# Nanobody mutations against a bacterial RNA methyltransferase

The target was an RNA methyltransferase from an unclassified bacterium.

Target sequence: MPLPAYALLDNIRSVWNVGSMFRTADAAGLSGLFLTGMTATPPRKDMEKTALGATLSVPWDYWQDSAVAAREIQARGLPLVALEQAPGAQAWDSFDFPFPHCFVVGHEVRGVRPEILDIADHIVEIPMFGTKQSLNVAVSFGILAYQVRRRWLESQA

Starting nanobody, numbered sequentially like the target: QVQLQESGGGLVQAGGSLRLSCAASGNIFIINIAGWYRQAPGKERELVASINSNGRTKYADSVKGRFTISRDNAKNTVYLQMNSLKPEDTAVYYCAALITLLDPSGRPYDRATLYWGQGTQVTVSS

All structures and effects on binding described here came from prediction, not laboratory measurement.

## Ile33→Tyr, Ser50→Gly and Leu114→Ile

When these mutations were applied to the starting nanobody, the initial baseline, binding was predicted to weaken greatly. The binder's Ile33 (CDR1) and Leu114 (CDR3) had packed against target Pro87, while Ser50 (CDR2) had grazed Pro87 and Gly88. The variant had no reliable pose. The fit around the proline may have been disturbed, but no single mutation could be blamed.

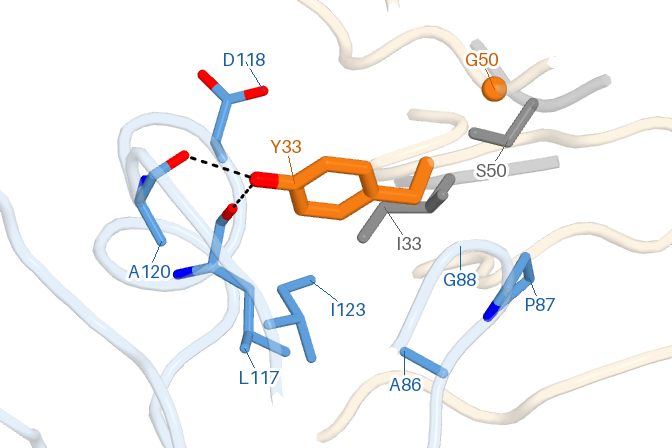
Ile33→Tyr and Ser50→Gly near target Pro87 and Gly88, with old side chains gray, new ones orange and target residues blue. In every panel, a dashed line is a polar contact in that particular model; some don't hold up in repeat predictions, and the text doesn't count them.

## Arg56→Phe

With Arg56→Phe in CDR2, the modelled binder underperformed the baseline. Arginine had hydrogen-bonded to the backbone of target Ala120. Phenylalanine, whose side chain cannot donate such a bond, found no lasting contact, which probably explained the loss.

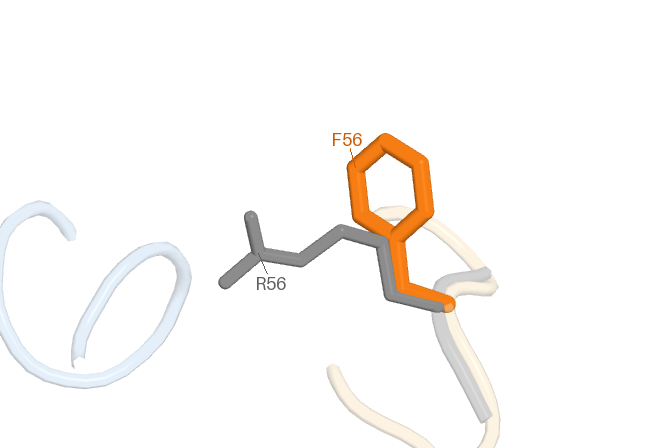
Arg56→Phe, with the old binder overlaid on the new pose and no target residue close enough to draw.

## Leu98→Phe

For Leu98→Phe in CDR3, the prediction was looser binding. Leucine had lightly touched target Gln85, Ala86, Pro87 and Leu117. With phenylalanine the pose became uncertain, suggesting that a rigid ring fitted this space poorly.

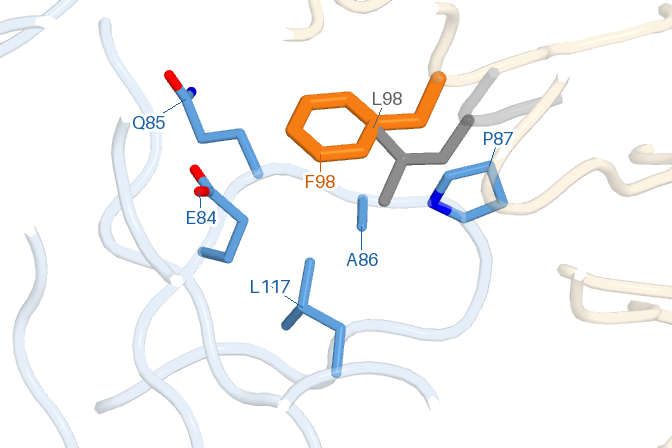
Leu98→Phe beside target Gln85, Ala86, Pro87 and Leu117.

## Ser50→Met

When Ser50→Met was applied, the computed interaction weakened. Methionine brushed target Pro87 and Gly88 just as serine had, but the binder's framework Tyr37 stopped packing against Pro87. The longer side chain apparently cost a neighbour's contact without adding its own.

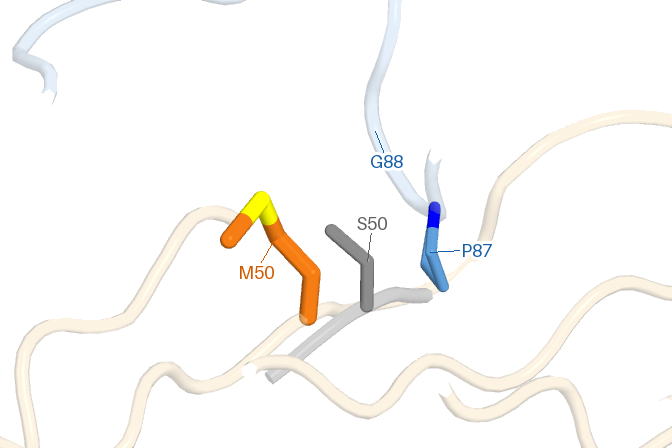
Ser50→Met beside target Pro87 and Gly88.

## Ala97→Gly

With Ala97→Gly in CDR3, the binder roughly matched the baseline in prediction. Both residues only grazed target Pro87, so the methyl group seemed to contribute little. The baseline kept alanine.

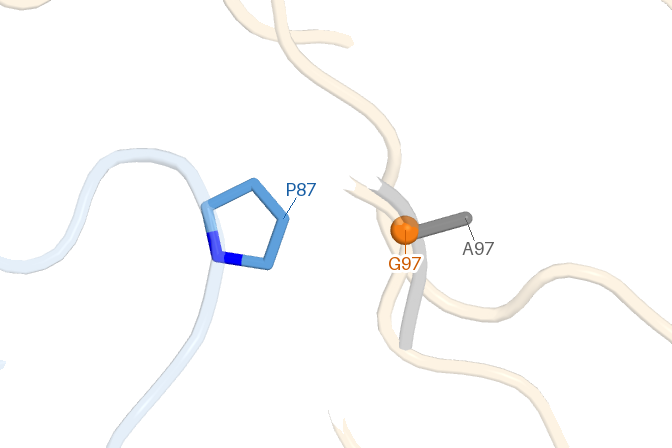
Ala97→Gly beside target Pro87.

## Ser53→Arg

For Ser53→Arg in CDR2, the prediction was tighter binding, and this design became the baseline. Serine had hydrogen-bonded to target Asp118. Arginine formed a salt bridge with that aspartate and packed against both it and target Pro114. The binder's Arg56 also gained a hydrogen bond to the Asp118 backbone, although its Arg111 stopped packing against target Arg110. A long, positive side chain plausibly suited this acidic helical patch.

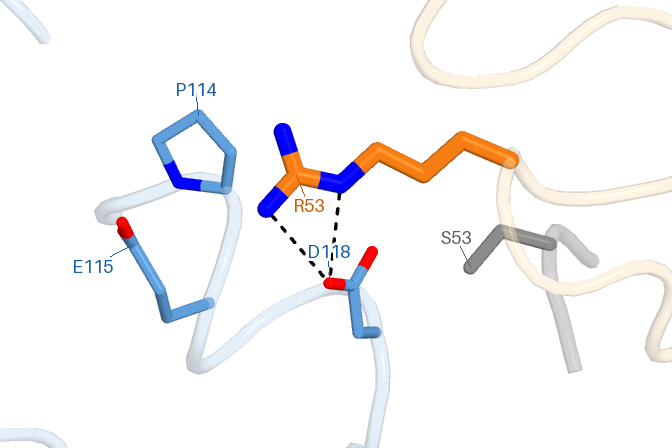
Ser53→Arg near target Pro114, Glu115 and Asp118.

## Asn52→Arg, Ala96→Phe and Leu98→Ser

When these mutations were applied, predicted binding weakened sharply. The binder's Asn52 (CDR2) had hydrogen-bonded to the backbone of target Asp118, Ala96 (CDR3) had grazed target Pro87, and Leu98 had brushed Pro87 and its surroundings. No dependable pose remained to separate the effects of enlarging two side chains and shrinking the third.

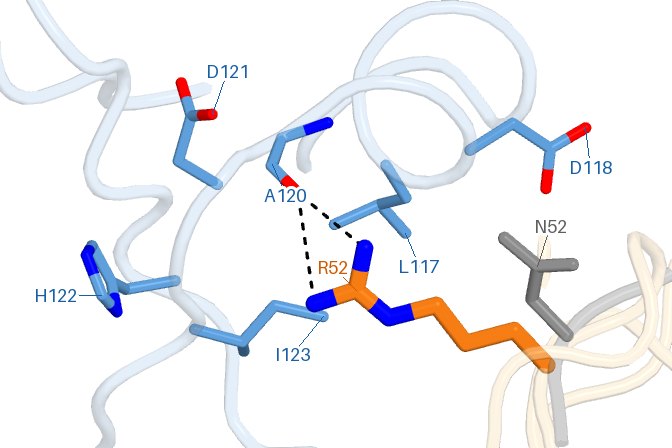
Asn52→Arg near target Leu117, Asp118 and Ala120.

## Ser50→Asp, Arg53→Lys and Leu114→Phe

With these mutations in place, the modelled binder fell far below the baseline and could not be placed with confidence. Lysine preserved the charge with which Arg53 had engaged target Asp118, though not its shape. Meanwhile, the binder's positions 50 and 114, both previously touching target Pro87, received a charge and a ring. Any of these could have contributed.

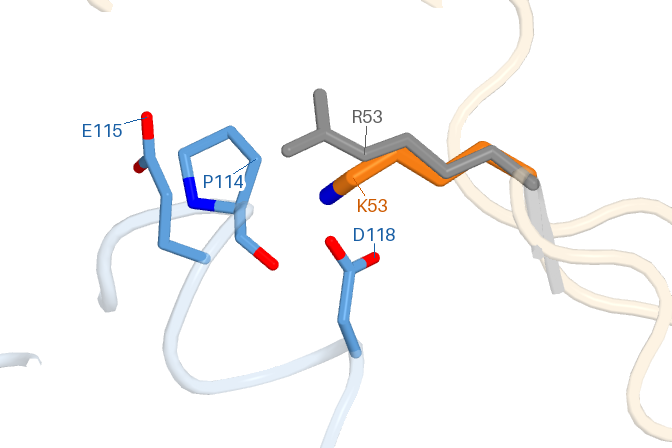
Arg53→Lys, overlaid on the earlier pose, near target Pro114, Glu115 and Asp118.

## Tyr109→Leu

For Tyr109→Leu in CDR3, the prediction was tighter binding, and the mutation joined Arg53 in the baseline. Tyrosine had made no stable contact, and leucine only grazed target Pro114, so the benefit was probably indirect.

The binder's Asn32 gained a hydrogen bond to target Asp118, its Asp110 formed a salt bridge with target Arg113, and its Arg111 packed against target Arg110 again. In exchange, binder Asn52 and Arg56 lost their bonds to the Asp118 backbone, and Arg53 left target Pro114.

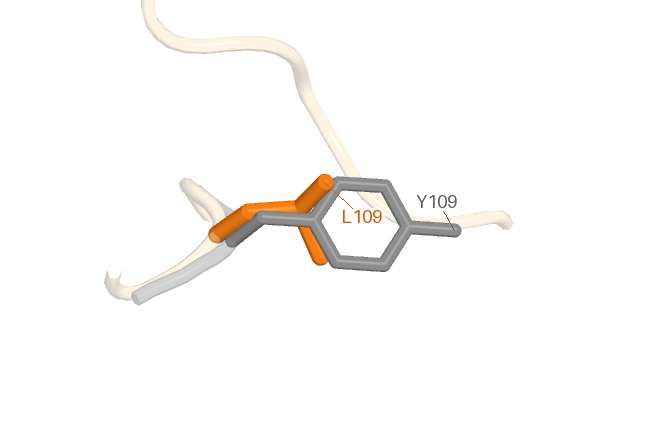
Tyr109→Leu, with the old binder overlaid on the new pose and no target residue near enough to show.

## Asp110→Ile

When Asp110→Ile was applied in CDR3, the computed interaction weakened greatly. The aspartate had formed a salt bridge with target Arg113, despite lying near the like charge of target Glu115. Isoleucine merely packed against target Arg110. Binder Asn32 and Arg111 also lost contacts, and gains elsewhere, including a salt bridge from Arg53 to target Glu115, did not compensate. A negative charge seemed valuable beside the target's arginines.

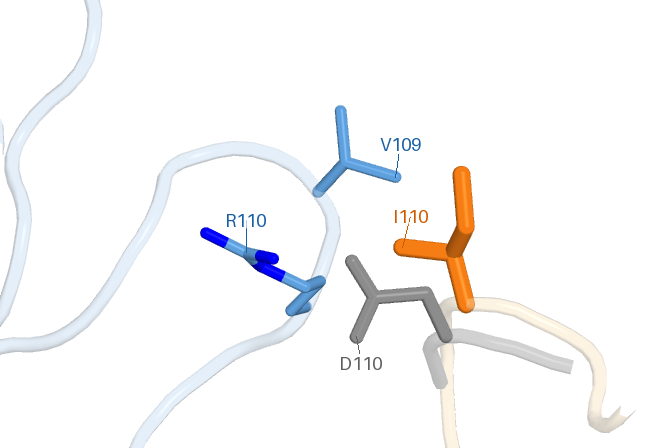
Asp110→Ile near target Val109 and Arg110, with the old binder overlaid on the new pose.

## Ser50→Tyr, Ala112→Gly and Leu114→Ile

With these mutations in place, the binder was predicted to underperform the baseline by a wide margin. Its Tyr50 packed against target Gly88, which serine had only grazed, and Ile114 added target Ala86 to leucine's contacts with Gln85 and Pro87. However, Gly112 (CDR3) gave up alanine's packing against target Pro114, and the binder's Asn32 hydrogen bond and Asp110 salt bridge disappeared. The added packing apparently could not offset these losses.

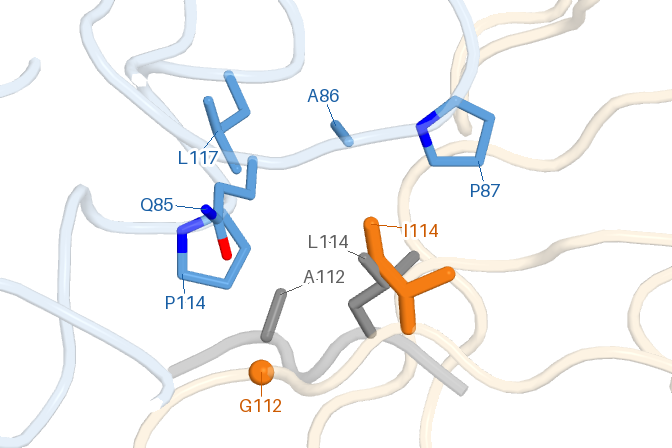
Leu114→Ile and Ala112→Gly near target Gln85, Ala86, Pro87 and Pro114.

## Gly35→Pro, Arg53→Leu and Arg56→His

For this combination, the prediction was much looser binding, with no trustworthy pose. The binder's Gly35 (CDR1) had grazed target Pro87, and Arg56 had brushed target Ala120 and Asp121. Leucine could not reproduce Arg53's salt bridge to target Asp118, and proline may have strained the backbone, but neither effect was isolated.

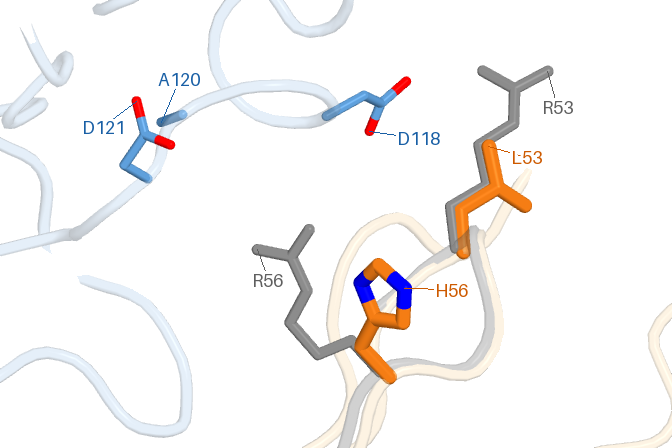
Arg53→Leu and Arg56→His, overlaid on the earlier pose, near target Asp118, Ala120 and Asp121.

## Ser50→Arg, Arg111→Trp and Ala112→Leu

When these mutations were applied, binding was expected to weaken. The binder's Arg50 added only a faint contact with target Ile123. Trp111 (CDR3) packed against target Val109 as well as Arg110, and Leu112 kept alanine's packing against target Pro114. Binder Asn32 again lost its bond to target Asp118, and Asp110 its bridge to target Arg113. Larger side chains had widened the contact without improving the prediction.

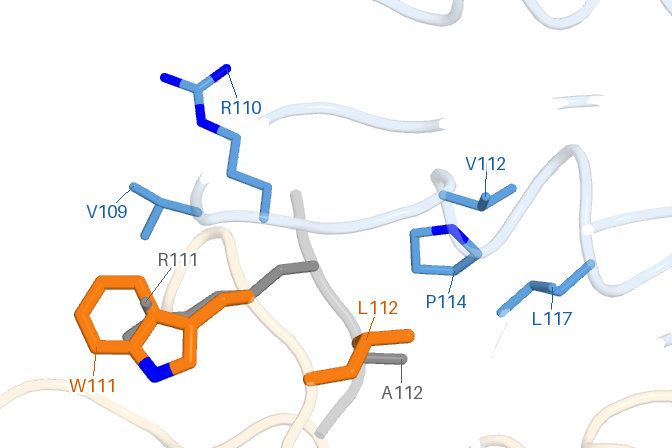
Ala112→Leu and Arg111→Trp near target Val109, Arg110 and Pro114.

## Ala112→Leu

With Ala112→Leu alone, the modelled binder was about level with the baseline, which kept alanine. Leucine traded packing against target Pro114 for light touches on that residue and its surroundings. The same Asn32 and Asp110 interactions vanished, while binder Asn52 regained its bond to the backbone of target Asp118. Losing that pair was therefore not necessarily costly, and the preceding design's decline more likely involved Arg50 or Trp111.

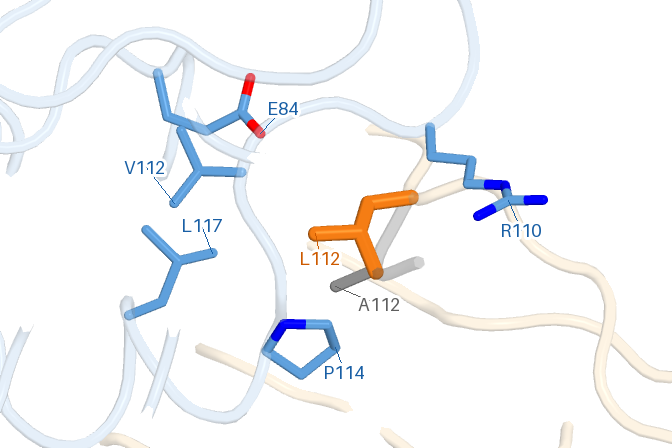
Ala112→Leu among target Glu84, Arg110, Val112, Pro114 and Leu117.

## Ile30→Arg, Ala34→Tyr and Asn54→Ala

For these mutations, the prediction was tighter binding, and all were carried into the baseline. In CDR1, Arg30 formed a salt bridge with target Asp118 where isoleucine had made no lasting contact, while Tyr34 grazed target Pro87 as alanine had. In CDR2, Asn54 had only brushed Asp118, whereas Ala54 made a backbone-to-backbone hydrogen bond with it and packed against target Ile119.

The binder's Asn52 gained bonds to the backbones of target Asp118 and Ala120. Its Arg53 lost the salt bridge to Asp118, and Asp110 the one to target Arg113. A smaller residue at position 54 may have let CDR2 settle closer, but the credit belonged to the set.

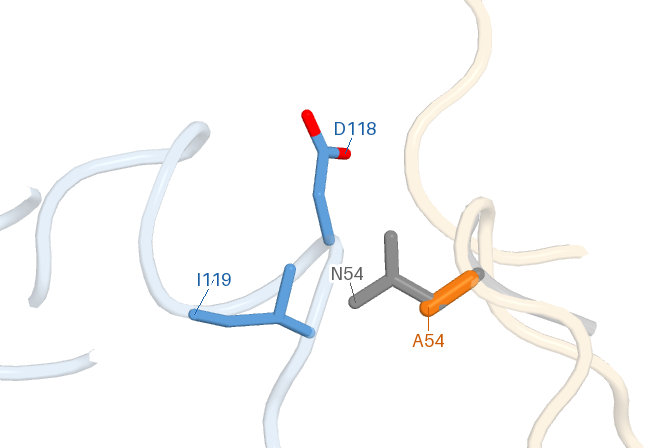
Asn54→Ala beside target Asp118 and Ile119, with the old binder overlaid on the new pose.

## Asn32→Glu, Ala96→Tyr and Asp110→Met

When these mutations were applied, predicted binding weakened severely, leaving no credible pose. The binder's Asn32 (CDR1) had packed against target Pro114 and hydrogen-bonded to Asp118, which glutamate might repel. Tyrosine added bulk where Ala96 had grazed target Pro87, and methionine removed the charge with which Asp110 had paired with target Arg110. Their separate costs remained unknown.

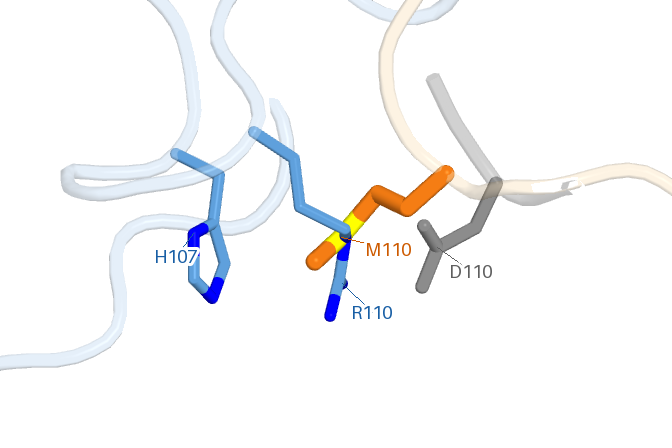
Asp110→Met, overlaid on the earlier pose, near target His107 and Arg110.

## What the predictions favored

The best design carried Ile30→Arg, Ala34→Tyr, Ser53→Arg, Asn54→Ala and Tyr109→Leu. It had a confidently modelled interface and was predicted to bind far better than the starting nanobody.

Final sequence: QVQLQESGGGLVQAGGSLRLSCAASGNIFRINIYGWYRQAPGKERELVASINRAGRTKYADSVKGRFTISRDNAKNTVYLQMNSLKPEDTAVYYCAALITLLDPSGRPLDRATLYWGQGTQVTVSS

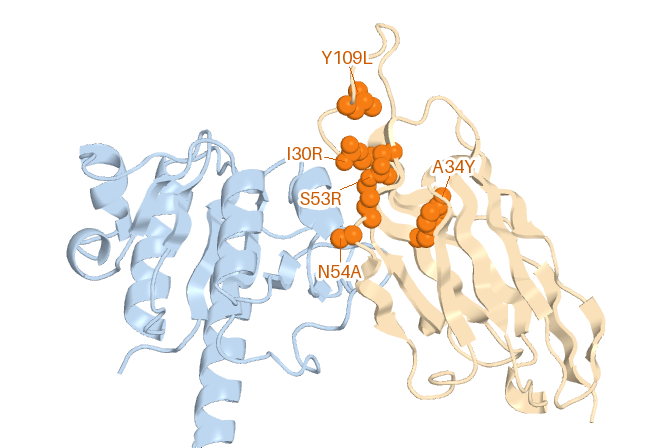
The final complex, with the target pale blue, the binder pale orange and mutated side chains as orange spheres.

The predictions favored positive and hydrogen-bonding groups around target Asp118. The binder's Arg30 supplied the salt bridge, Asn32 and Asn52 made hydrogen bonds, and Arg53 and the small Ala54 bonded through their backbones. Alongside, binder Arg56 and Lys58 contacted target Asp121, with Lys58 also reaching His122.

The target's Pro87–Gly88 loop suited the existing hydrophobic packing of binder Ile33, Tyr37, Leu47 and Leu114, with Tyr37 also bonding to the Gly88 backbone. Near target Arg110 and Pro114, the predictions favored an acidic residue at binder position 110 and leucine over tyrosine at 109, with binder Arg111 and Ala112 providing packing.

They argued against hydrophobic replacements for binder Asp110 or Arg56, phenylalanine at 98 and methionine at 50. Every other design that replaced Ser50 or enlarged Ala96 also fared worse in prediction, although always in company with other mutations.